Side-chain swaps in a nanobody directed at a Streptomyces DUF4333 protein

The target is a DUF4333 domain-containing protein from Streptomyces, or possibly one domain of it: MTTRNGHTVSKDKLADTVAERLAATTGQAKPDITCPEALEGKADATTRCTLTAADGSTLGVTVTVSAVDGDNVDFDIKADDTPTPAS

The starting binder is a nanobody of 122 residues: QVQLQESGGGSVQAGGSLTLSCAASGYTSGTYLVGWFRQAPGKENEGVAAILTGIAYTTYADSVKGRFTISRDNAKDTVYLRMNSLKPEDTAIYYCASRANLGRGPNEYDYWGQGTQVTVSS

Computed backbone of the complex, before any changes:
Amino acid sequence: MTTRNGHTVSKDKLADTVAERLAATTGQAKPDITCPEALEGKADATTRCTLTAADGSTLGVTVTVSAVDGDNVDFDIKADDTPTPAS
Amino acid sequence: QVQLQESGGGSVQAGGSLTLSCAASGYTSGTYLVGWFRQAPGKENEGVAAILTGIAYTTYADSVKGRFTISRDNAKDTVYLRMNSLKPEDTAIYYCASRANLGRGPNEYDYWGQGTQVTVSS
């Protein structure tokens, strides 16, 4: 993922990048990811995003910057212990 | 330390069914990705199916879609791979693996089972 001016990843760009990464990791189509806040393009910066599954259930994920290589940013993605059922 | 134990392998004729189990011990809290992989003699290890535990998020290789189903027991310690309409080309050692970090590469799993043999004869 590429940062703009090396400061932050916008919330929309972040959501798309997380979705692309999860699709690659799981071999599925891109999941529905929403990130309410931008993420600083700096190692160890962290934010919260939400995955919505096909059945409407949601799962919080924590996204942490694991590496920065110029304009490119890598992430660790950890899911919460407990999903929220579809209402 | 997490340990994974596969079971349920065996021999069947083409068109038959088997269900594999992957029992986890040492770590059962939280959400993690469990994947089934297989390796046939002389071939590369390939991903077959995966499930995020605790949510309806599953994936399958194209070669097994419609024939294999991955699921998880409500007790949360066991993941199943139900294999229907088996073909001789499904013959392989099947491994389960798990990972907690979802942001790394597609084959970076932290824990692996010892494998269980599935043999499908024509």

The site on the target comprises a helix end and its following loop (Glu20 to Pro31), strand residues between Leu51 and Leu59, and a strand running into a loop (Phe75 to Pro83). Both chains are numbered sequentially, without an antibody numbering scheme. Every structure and every effect on binding described here comes from computation, not experiment. Each design is made from the template, meaning the best design so far. The first template is the starting nanobody, which cannot be placed on the target with confidence.

1. The first design swaps glycine 30 to arginine in the binder's first complementarity-determining region, CDR1. With no settled pose, the glycine has no assignable contacts. The swap is expected to leave the complex about unchanged, and the template stays. The placement remains uncertain, so contacts offer no explanation.

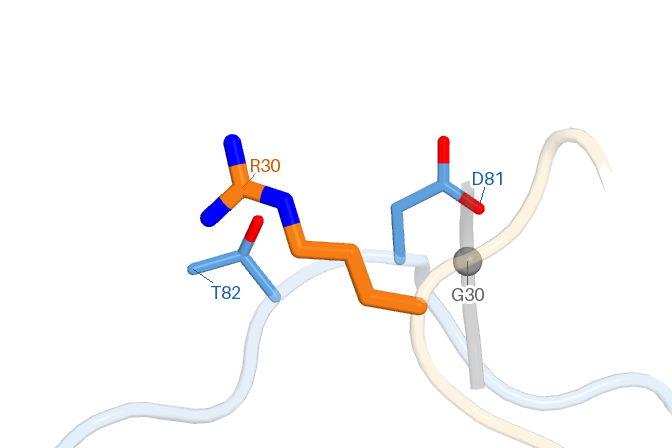
Glycine 30 to arginine near target Asp81 and Thr82, with the old side chain gray, the new one orange and target residues blue, as in all close-ups. Each close-up shows one of several predicted models, with close polar atoms joined by dashes; only those that persist from model to model count as bonds in the text.

2. Alanine 56 to aspartate in CDR2 accompanies arginine 99 to isoleucine and alanine 100 to lysine in CDR3, all at positions without defined contacts. Together they make for a predicted binder of much the same quality, and none is kept. Ile99 grazes target Thr25, and Lys100 grazes target Ile77 and Lys78, while Asp56 lies near the like charge of target Asp55. Such encounters probably offer little to hold the nanobody in place.

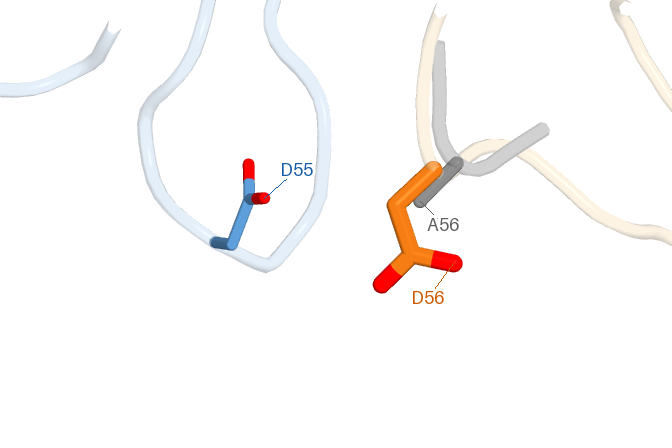
Alanine 56 to aspartate beside target Asp55.

3. This design swaps leucine 102 to asparagine, glycine 103 to aspartate and arginine 104 to lysine in the still unplaced CDR3. The set weakens predicted affinity and is dropped. No reliable pose emerges to show which swap is responsible.

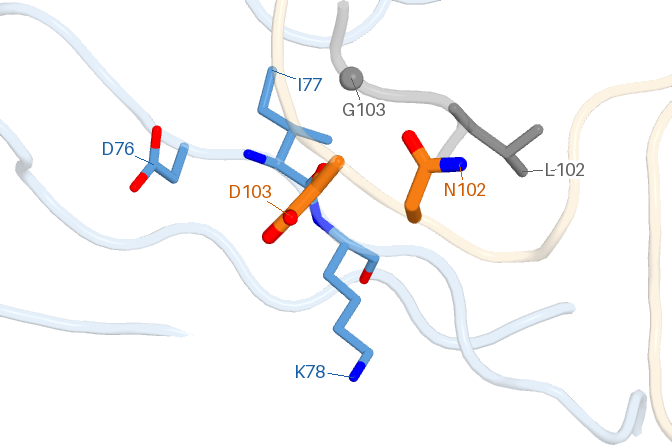
Leucine 102 to asparagine and glycine 103 to aspartate, overlaid near target Asp76, Ile77 and Lys78.

4. Glycine 54 to threonine alters a CDR2 position with no established partner. Predicted binding moves upward, and this design becomes the template. The nanobody now has a defined pose, with Thr54 resting against target Pro83. Threonine supplies a small surface for the proline ring and is less flexible than glycine, either of which may help settle the loop.

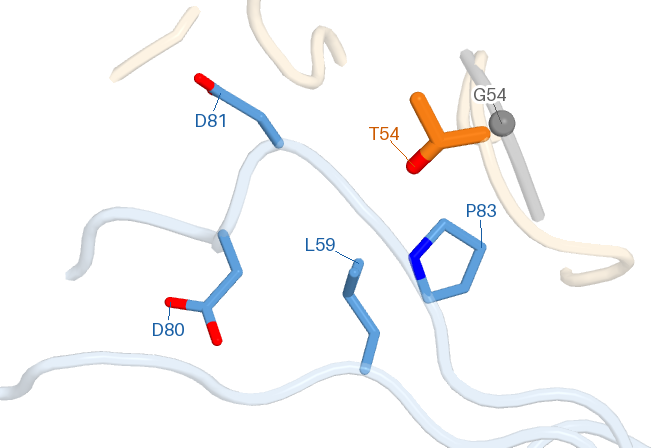
Glycine 54 to threonine with target Leu59, Asp80, Asp81 and Pro83.

5. Threonine 31 to tyrosine replaces a CDR1 residue that lies against target Leu59 and Ala79 and hydrogen-bonds to the backbone of target Asp80. When tyrosine is introduced, the modelled complex is weaker, so threonine stays. The pose becomes uncertain, plausibly because an aromatic ring cannot fit where a short side chain both packs and reaches the backbone.

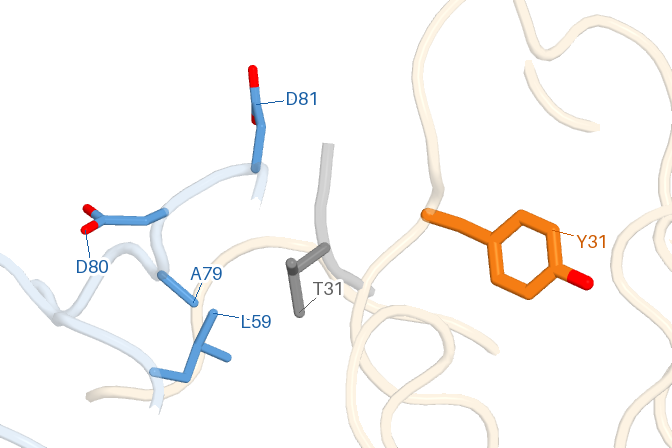
Threonine 31 to tyrosine, overlaid on the template pose near target Leu59, Ala79 and Asp80.

6. Leucine 33 to histidine, tyrosine 57 to isoleucine and alanine 100 to tyrosine alter all three CDRs. Leu33 has no steady partner, Tyr57 meets target Pro31, and Ala100 brushes target Ile77 and Lys78. The swaps make for a far better predicted binder, and all enter the template. His33 now packs against target Leu22, and Ile57 reaches target Leu51 and Ala53 as well as Pro31, while Tyr100 remains peripheral. Binder Phe37 and Ala50 gain contact with target Thr25, and binder Thr59 trades target Gln28 for Ala23. Better coverage of the nonpolar patch is a likely reason, although no single swap can take the credit.

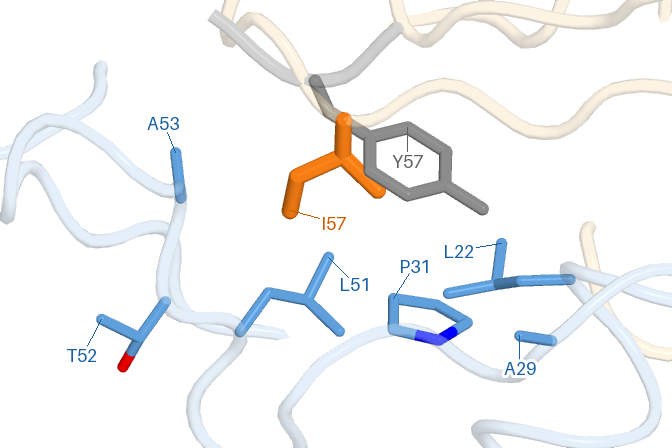
Tyrosine 57 to isoleucine among target Leu22, Pro31, Leu51 and Ala53.

7. Isoleucine 55 to leucine reshapes a CDR2 side chain that spans target Ala53, Ser57, Thr58, Leu59 and Pro83. The swap is expected to weaken the complex and is not retained. Leu55 keeps only Leu59 and Pro83 of these partners, and the pose shifts. Binder Thr31 gains hydrogen bonds to target Asp81, but binder Phe37 and Ala50 leave target Thr25, and Ile57 leaves target Pro31. The two residues are isomers, so the position of the branch appears to matter.

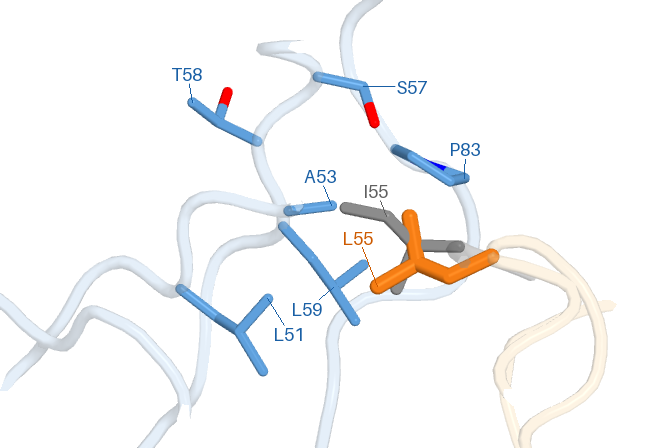
Isoleucine 55 to leucine with target Ala53, Ser57, Thr58, Leu59 and Pro83.

8. Glycine 103 to aspartate is paired with proline 106 to alanine in CDR3. The glycine backbone hydrogen-bonds to target Arg21, and the proline rests on target Ala24. The pair greatly weakens predicted affinity and is discarded. No dependable pose remains. Glycine permits unusual backbone angles and proline restricts them, so either replacement could reshape the loop.

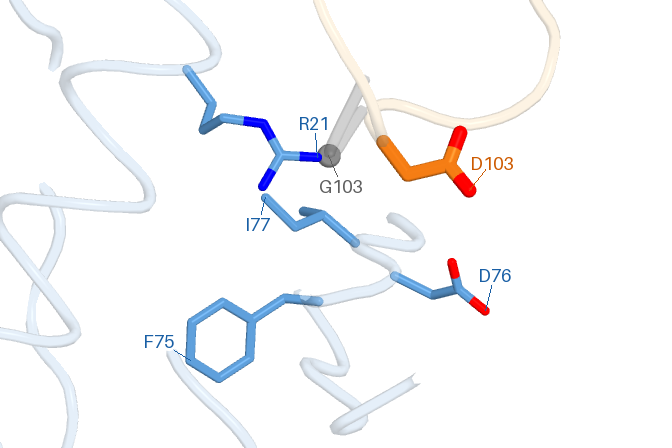
Glycine 103 to aspartate near target Arg21, Phe75, Asp76 and Ile77.

9. Serine 29 to asparagine and glycine 30 to arginine replace CDR1 residues that only skim target Asp81. Computed binding rises, and both swaps pass into the template. Asn29 stays marginal, whereas Arg30 packs against Asp81 and hydrogen-bonds to it through its own backbone. The backbones of binder Thr31 and Leu102 gain bonds to target Asp81 and Arg21, respectively, and Tyr100 settles on target Lys78, though binder Ala50 and Tyr109 lose contacts with target Thr25. Arginine plausibly suits this acidic loop. Its lack of effect in design 1 may reflect the unsettled pose there, or the absence of Asn29.

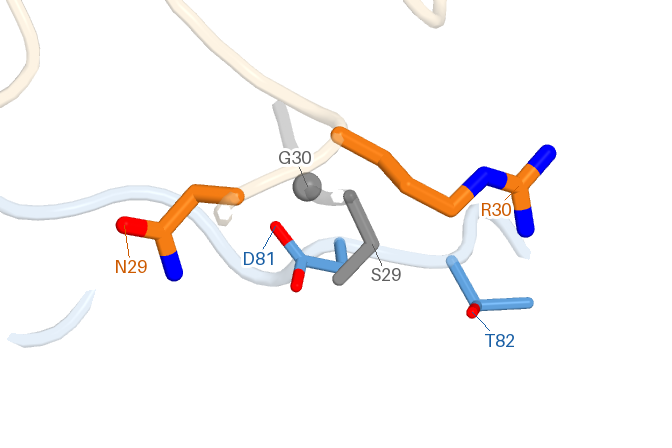
Serine 29 to asparagine and glycine 30 to arginine beside target Asp81 and Thr82.

10. This design swaps threonine 54 to alanine, asparagine 101 to lysine and leucine 102 to arginine. Thr54 touches target Pro83, and Asn101 hydrogen-bonds to target Asp76 and the Ile77 backbone. Leu102 packs against target Leu22 and Ile77, its backbone bonding to Arg21 and Ile77. With these swaps, the modelled complex is far weaker, and the template stands. The nanobody has no clear placement, perhaps because long cationic side chains disrupt a close fit along the target strand, though trimming Thr54 may contribute.

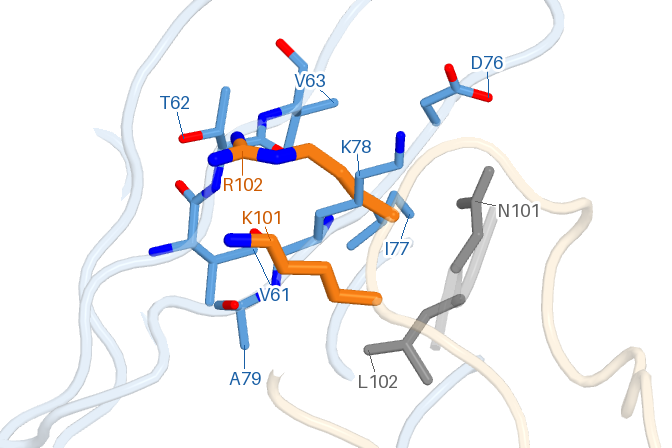
Asparagine 101 to lysine and leucine 102 to arginine, overlaid on the template pose near target Asp76, Ile77 and Lys78.

11. Asparagine 29 to leucine, arginine 30 to glycine and leucine 102 to isoleucine come together. Asn29 grazes target Asp81, Arg30 engages it closely, and Leu102 contacts target Arg21, Leu22 and Ile77. The combination is expected to weaken the complex greatly and is set aside. Leu29 has no stable contact, and Gly30 scarcely reaches Asp81. Ile102 still packs but lacks leucine's backbone hydrogen bonds, while binder Asn101 exchanges its bond to target Asp76 for one to Ala79. Lost hydrogen bonds in both loops probably share the blame.

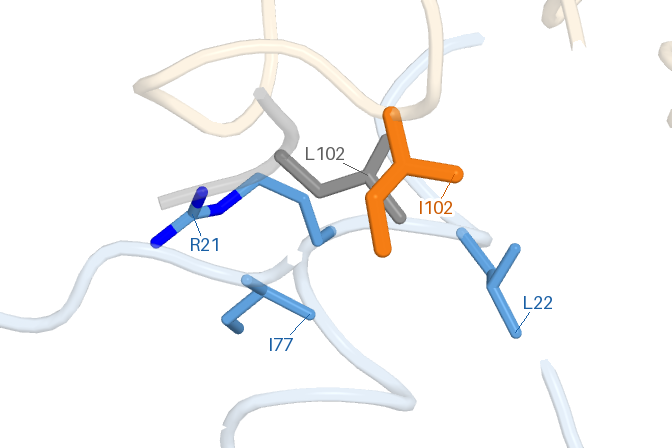
Leucine 102 to isoleucine with target Arg21, Leu22 and Ile77.

12. The swaps here are threonine 54 to isoleucine, isoleucine 55 to lysine and tyrosine 109 to tryptophan. On the target, the old residues touch Pro83, the patch from Ala53 to Leu59, and Ala24, respectively. The result is a far worse predicted binder, which is not kept. Its pose is unresolved. Placing lysine's charge on a largely nonpolar patch is a plausible cause, but is not tested alone.

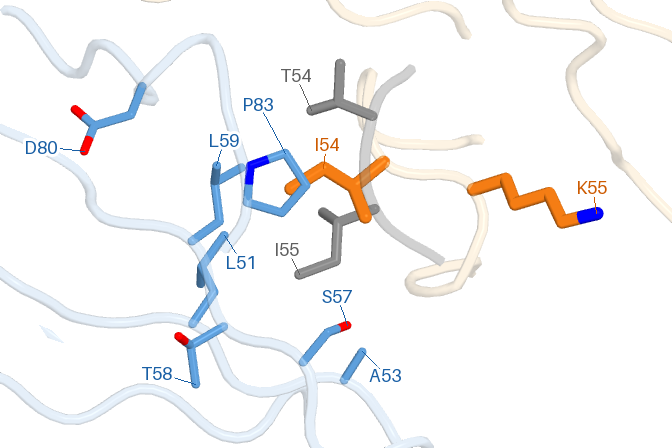
Threonine 54 to isoleucine and isoleucine 55 to lysine, overlaid on the template pose near target Ala53, Leu59 and Pro83.

13. Arginine 99 to isoleucine, now made alone, replaces a CDR3 residue that hydrogen-bonds to the backbone of target Arg21. The swap lowers predicted affinity, so arginine remains. Ile99 only brushes target Thr25, and the pose shifts: binder His33 and Leu52 leave target Leu22, while the CDR3 backbone gains bonds to Thr25. Arginine seems to hold the nanobody in register at the helix end, a role it may have lacked in the unsettled template of design 2.

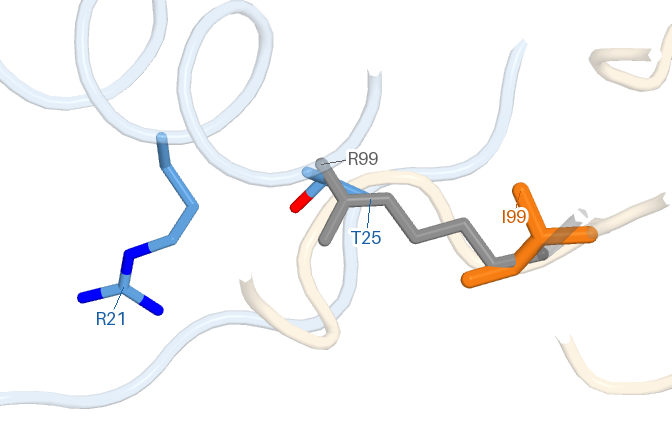
Arginine 99 to isoleucine near target Arg21 and Thr25.

14. This design swaps alanine 50 to proline, arginine 99 to proline and tyrosine 100 to leucine. Ala50 lightly touches target Leu22 and Ala24, Arg99 bonds to target Arg21, and Tyr100 lies against target Lys78. Predicted binding moves sharply downward, and the template is retained. No pose can be trusted. The prolines may distort the binder's backbone, but that cost cannot be separated from the loss of the old side chains.

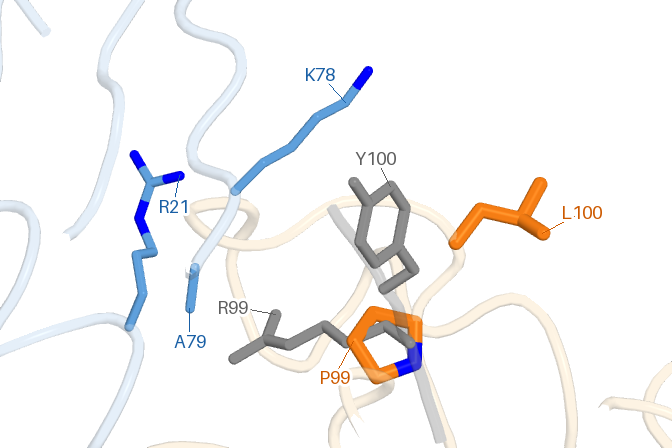
Arginine 99 to proline and tyrosine 100 to leucine, overlaid on the template pose near target Arg21, Lys78 and Ala79.

15. Isoleucine 55 to valine shortens the side chain lying across target Ala53, Ser57, Thr58 and Leu59. When valine is introduced, the computed complex is weaker, and isoleucine stays. Val55 touches target Ser57, Leu59 and Pro83 but misses Ala53 and Thr58, and binder Leu102 loses its bond to target Arg21. Taken with design 7, this suggests that the patch favors both the reach and the branching of isoleucine.

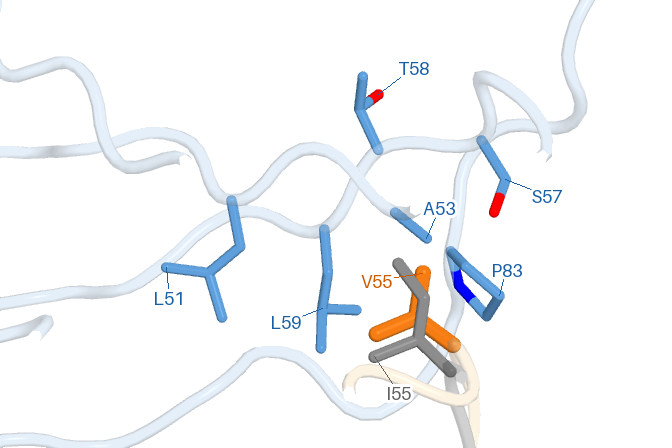
Isoleucine 55 to valine with target Ala53, Ser57, Thr58, Leu59 and Pro83.

16. Threonine 54 to lysine, tyrosine 100 to glycine and asparagine 107 to valine replace residues resting on target Pro83, Lys78 and Thr25, respectively. The swaps are expected to weaken the complex severely, and none is carried forward. The placement becomes unreliable. Disturbing separate parts of the interface at once may explain this, but the share of each is unknown.

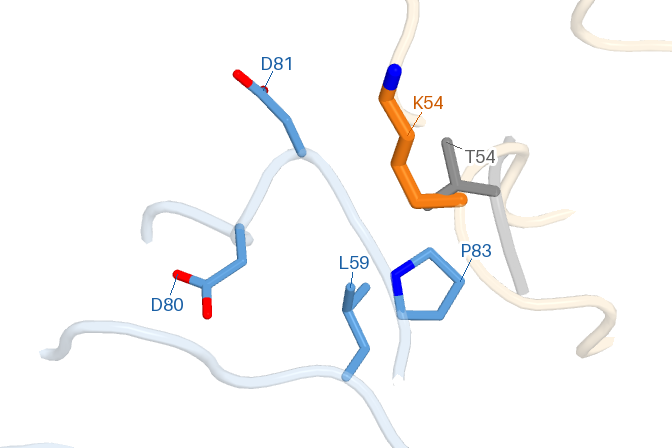
Threonine 54 to lysine near target Leu59, Asp80, Asp81 and Pro83.

17. Threonine 59 to isoleucine changes a CDR2 residue that hydrogen-bonds to the backbone of target Leu22 and Ala23 and packs against the latter. The swap greatly reduces predicted affinity and is rejected. The nanobody loses its defined pose. Isoleucine keeps threonine's branching but is larger and has no hydroxyl, so the exposed backbone at the helix end probably needs a small polar partner.

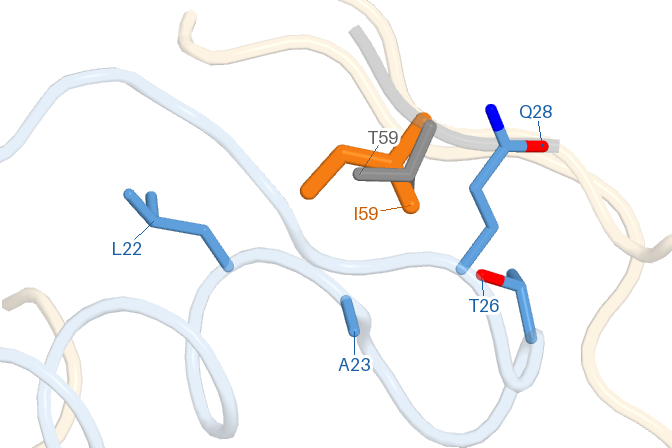
Threonine 59 to isoleucine, overlaid on the template pose near target Leu22, Ala23, Thr26 and Gln28.

18. Leucine 52 to threonine replaces a CDR2 side chain in contact with target Leu22. Against the target, this makes for a far worse predicted binder, so leucine is kept. No convincing pose is found. The shorter, more polar threonine presumably fails to cover Leu22.

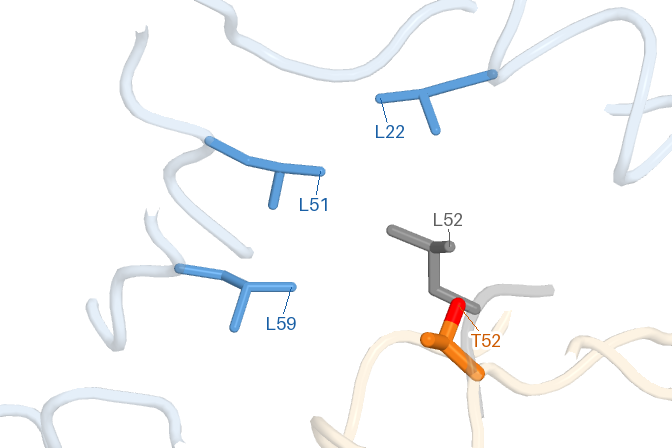
Leucine 52 to threonine among target Leu22, Leu51 and Leu59.

19. Arginine 30 to histidine changes the CDR1 residue that packs against target Asp81 and bonds to it through the binder backbone. Modelled binding falls steeply, and the template stands. His30 hardly meets Asp81. Binder Thr31 and Leu102 lose their bonds to target Asp81 and Arg21, and Asn101 leaves target Lys78. Arginine's length and positive charge may position CDR1 and thereby steady the wider interface.

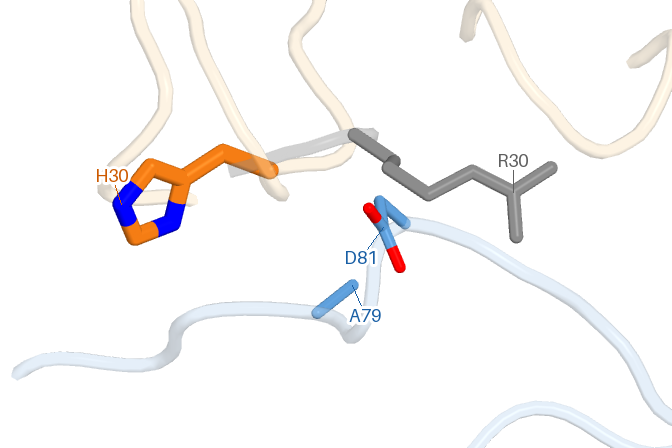
Arginine 30 to histidine, overlaid near target Ala79 and Asp81.

The best design overall is design 9: QVQLQESGGGSVQAGGSLTLSCAASGYTNRTYHVGWFRQAPGKENEGVAAILTTIAITTYADSVKGRFTISRDNAKDTVYLRMNSLKPEDTAIYYCASRYNLGRGPNEYDYWGQGTQVTVSS

It carries glycine 54 to threonine from design 4; leucine 33 to histidine, tyrosine 57 to isoleucine and alanine 100 to tyrosine from design 6; and its own serine 29 to asparagine and glycine 30 to arginine. It is predicted to bind far better than the starting nanobody, through a confidently modelled interface.

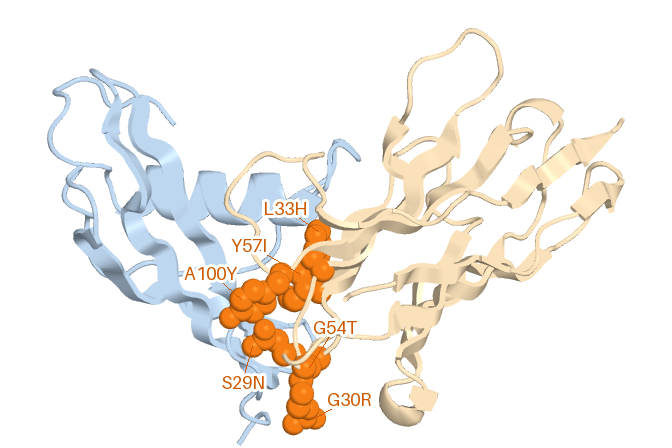
The whole final complex, with the target pale blue, the binder pale orange and side chains that differ from the start as orange spheres.

The predictions favor a binder that combines closely fitted nonpolar side chains with hydrogen bonds to the target's backbone. Single swaps support leucine at binder position 52 against target Leu22, isoleucine at 55 across target Ala53 and Ser57 to Leu59, and threonine over glycine at 54 beside target Pro83. They also favor hydrogen-bond donors at the helix end, namely binder Thr59 and Arg99, and a long cationic Arg30 with a compact polar Thr31 at the target's acidic Asp80 and Asp81 loop.

Support is less direct where swaps come in groups. These point to binder His33 at target Leu22, Ile57 at target Pro31 and Ala53, and a CDR3 run of Tyr100, Asn101, Leu102 and Gly103 that follows target Asp76 to Lys78 and reaches Arg21. The predictions disfavor a bulky ring at binder position 31, histidine at 30, a short polar residue at 52, nonpolar replacements at 59 or 99, and even conservative swaps at 55. More tentatively, they argue against new charges at 55 or 101 to 103, and against adding or removing glycine and proline in CDR3.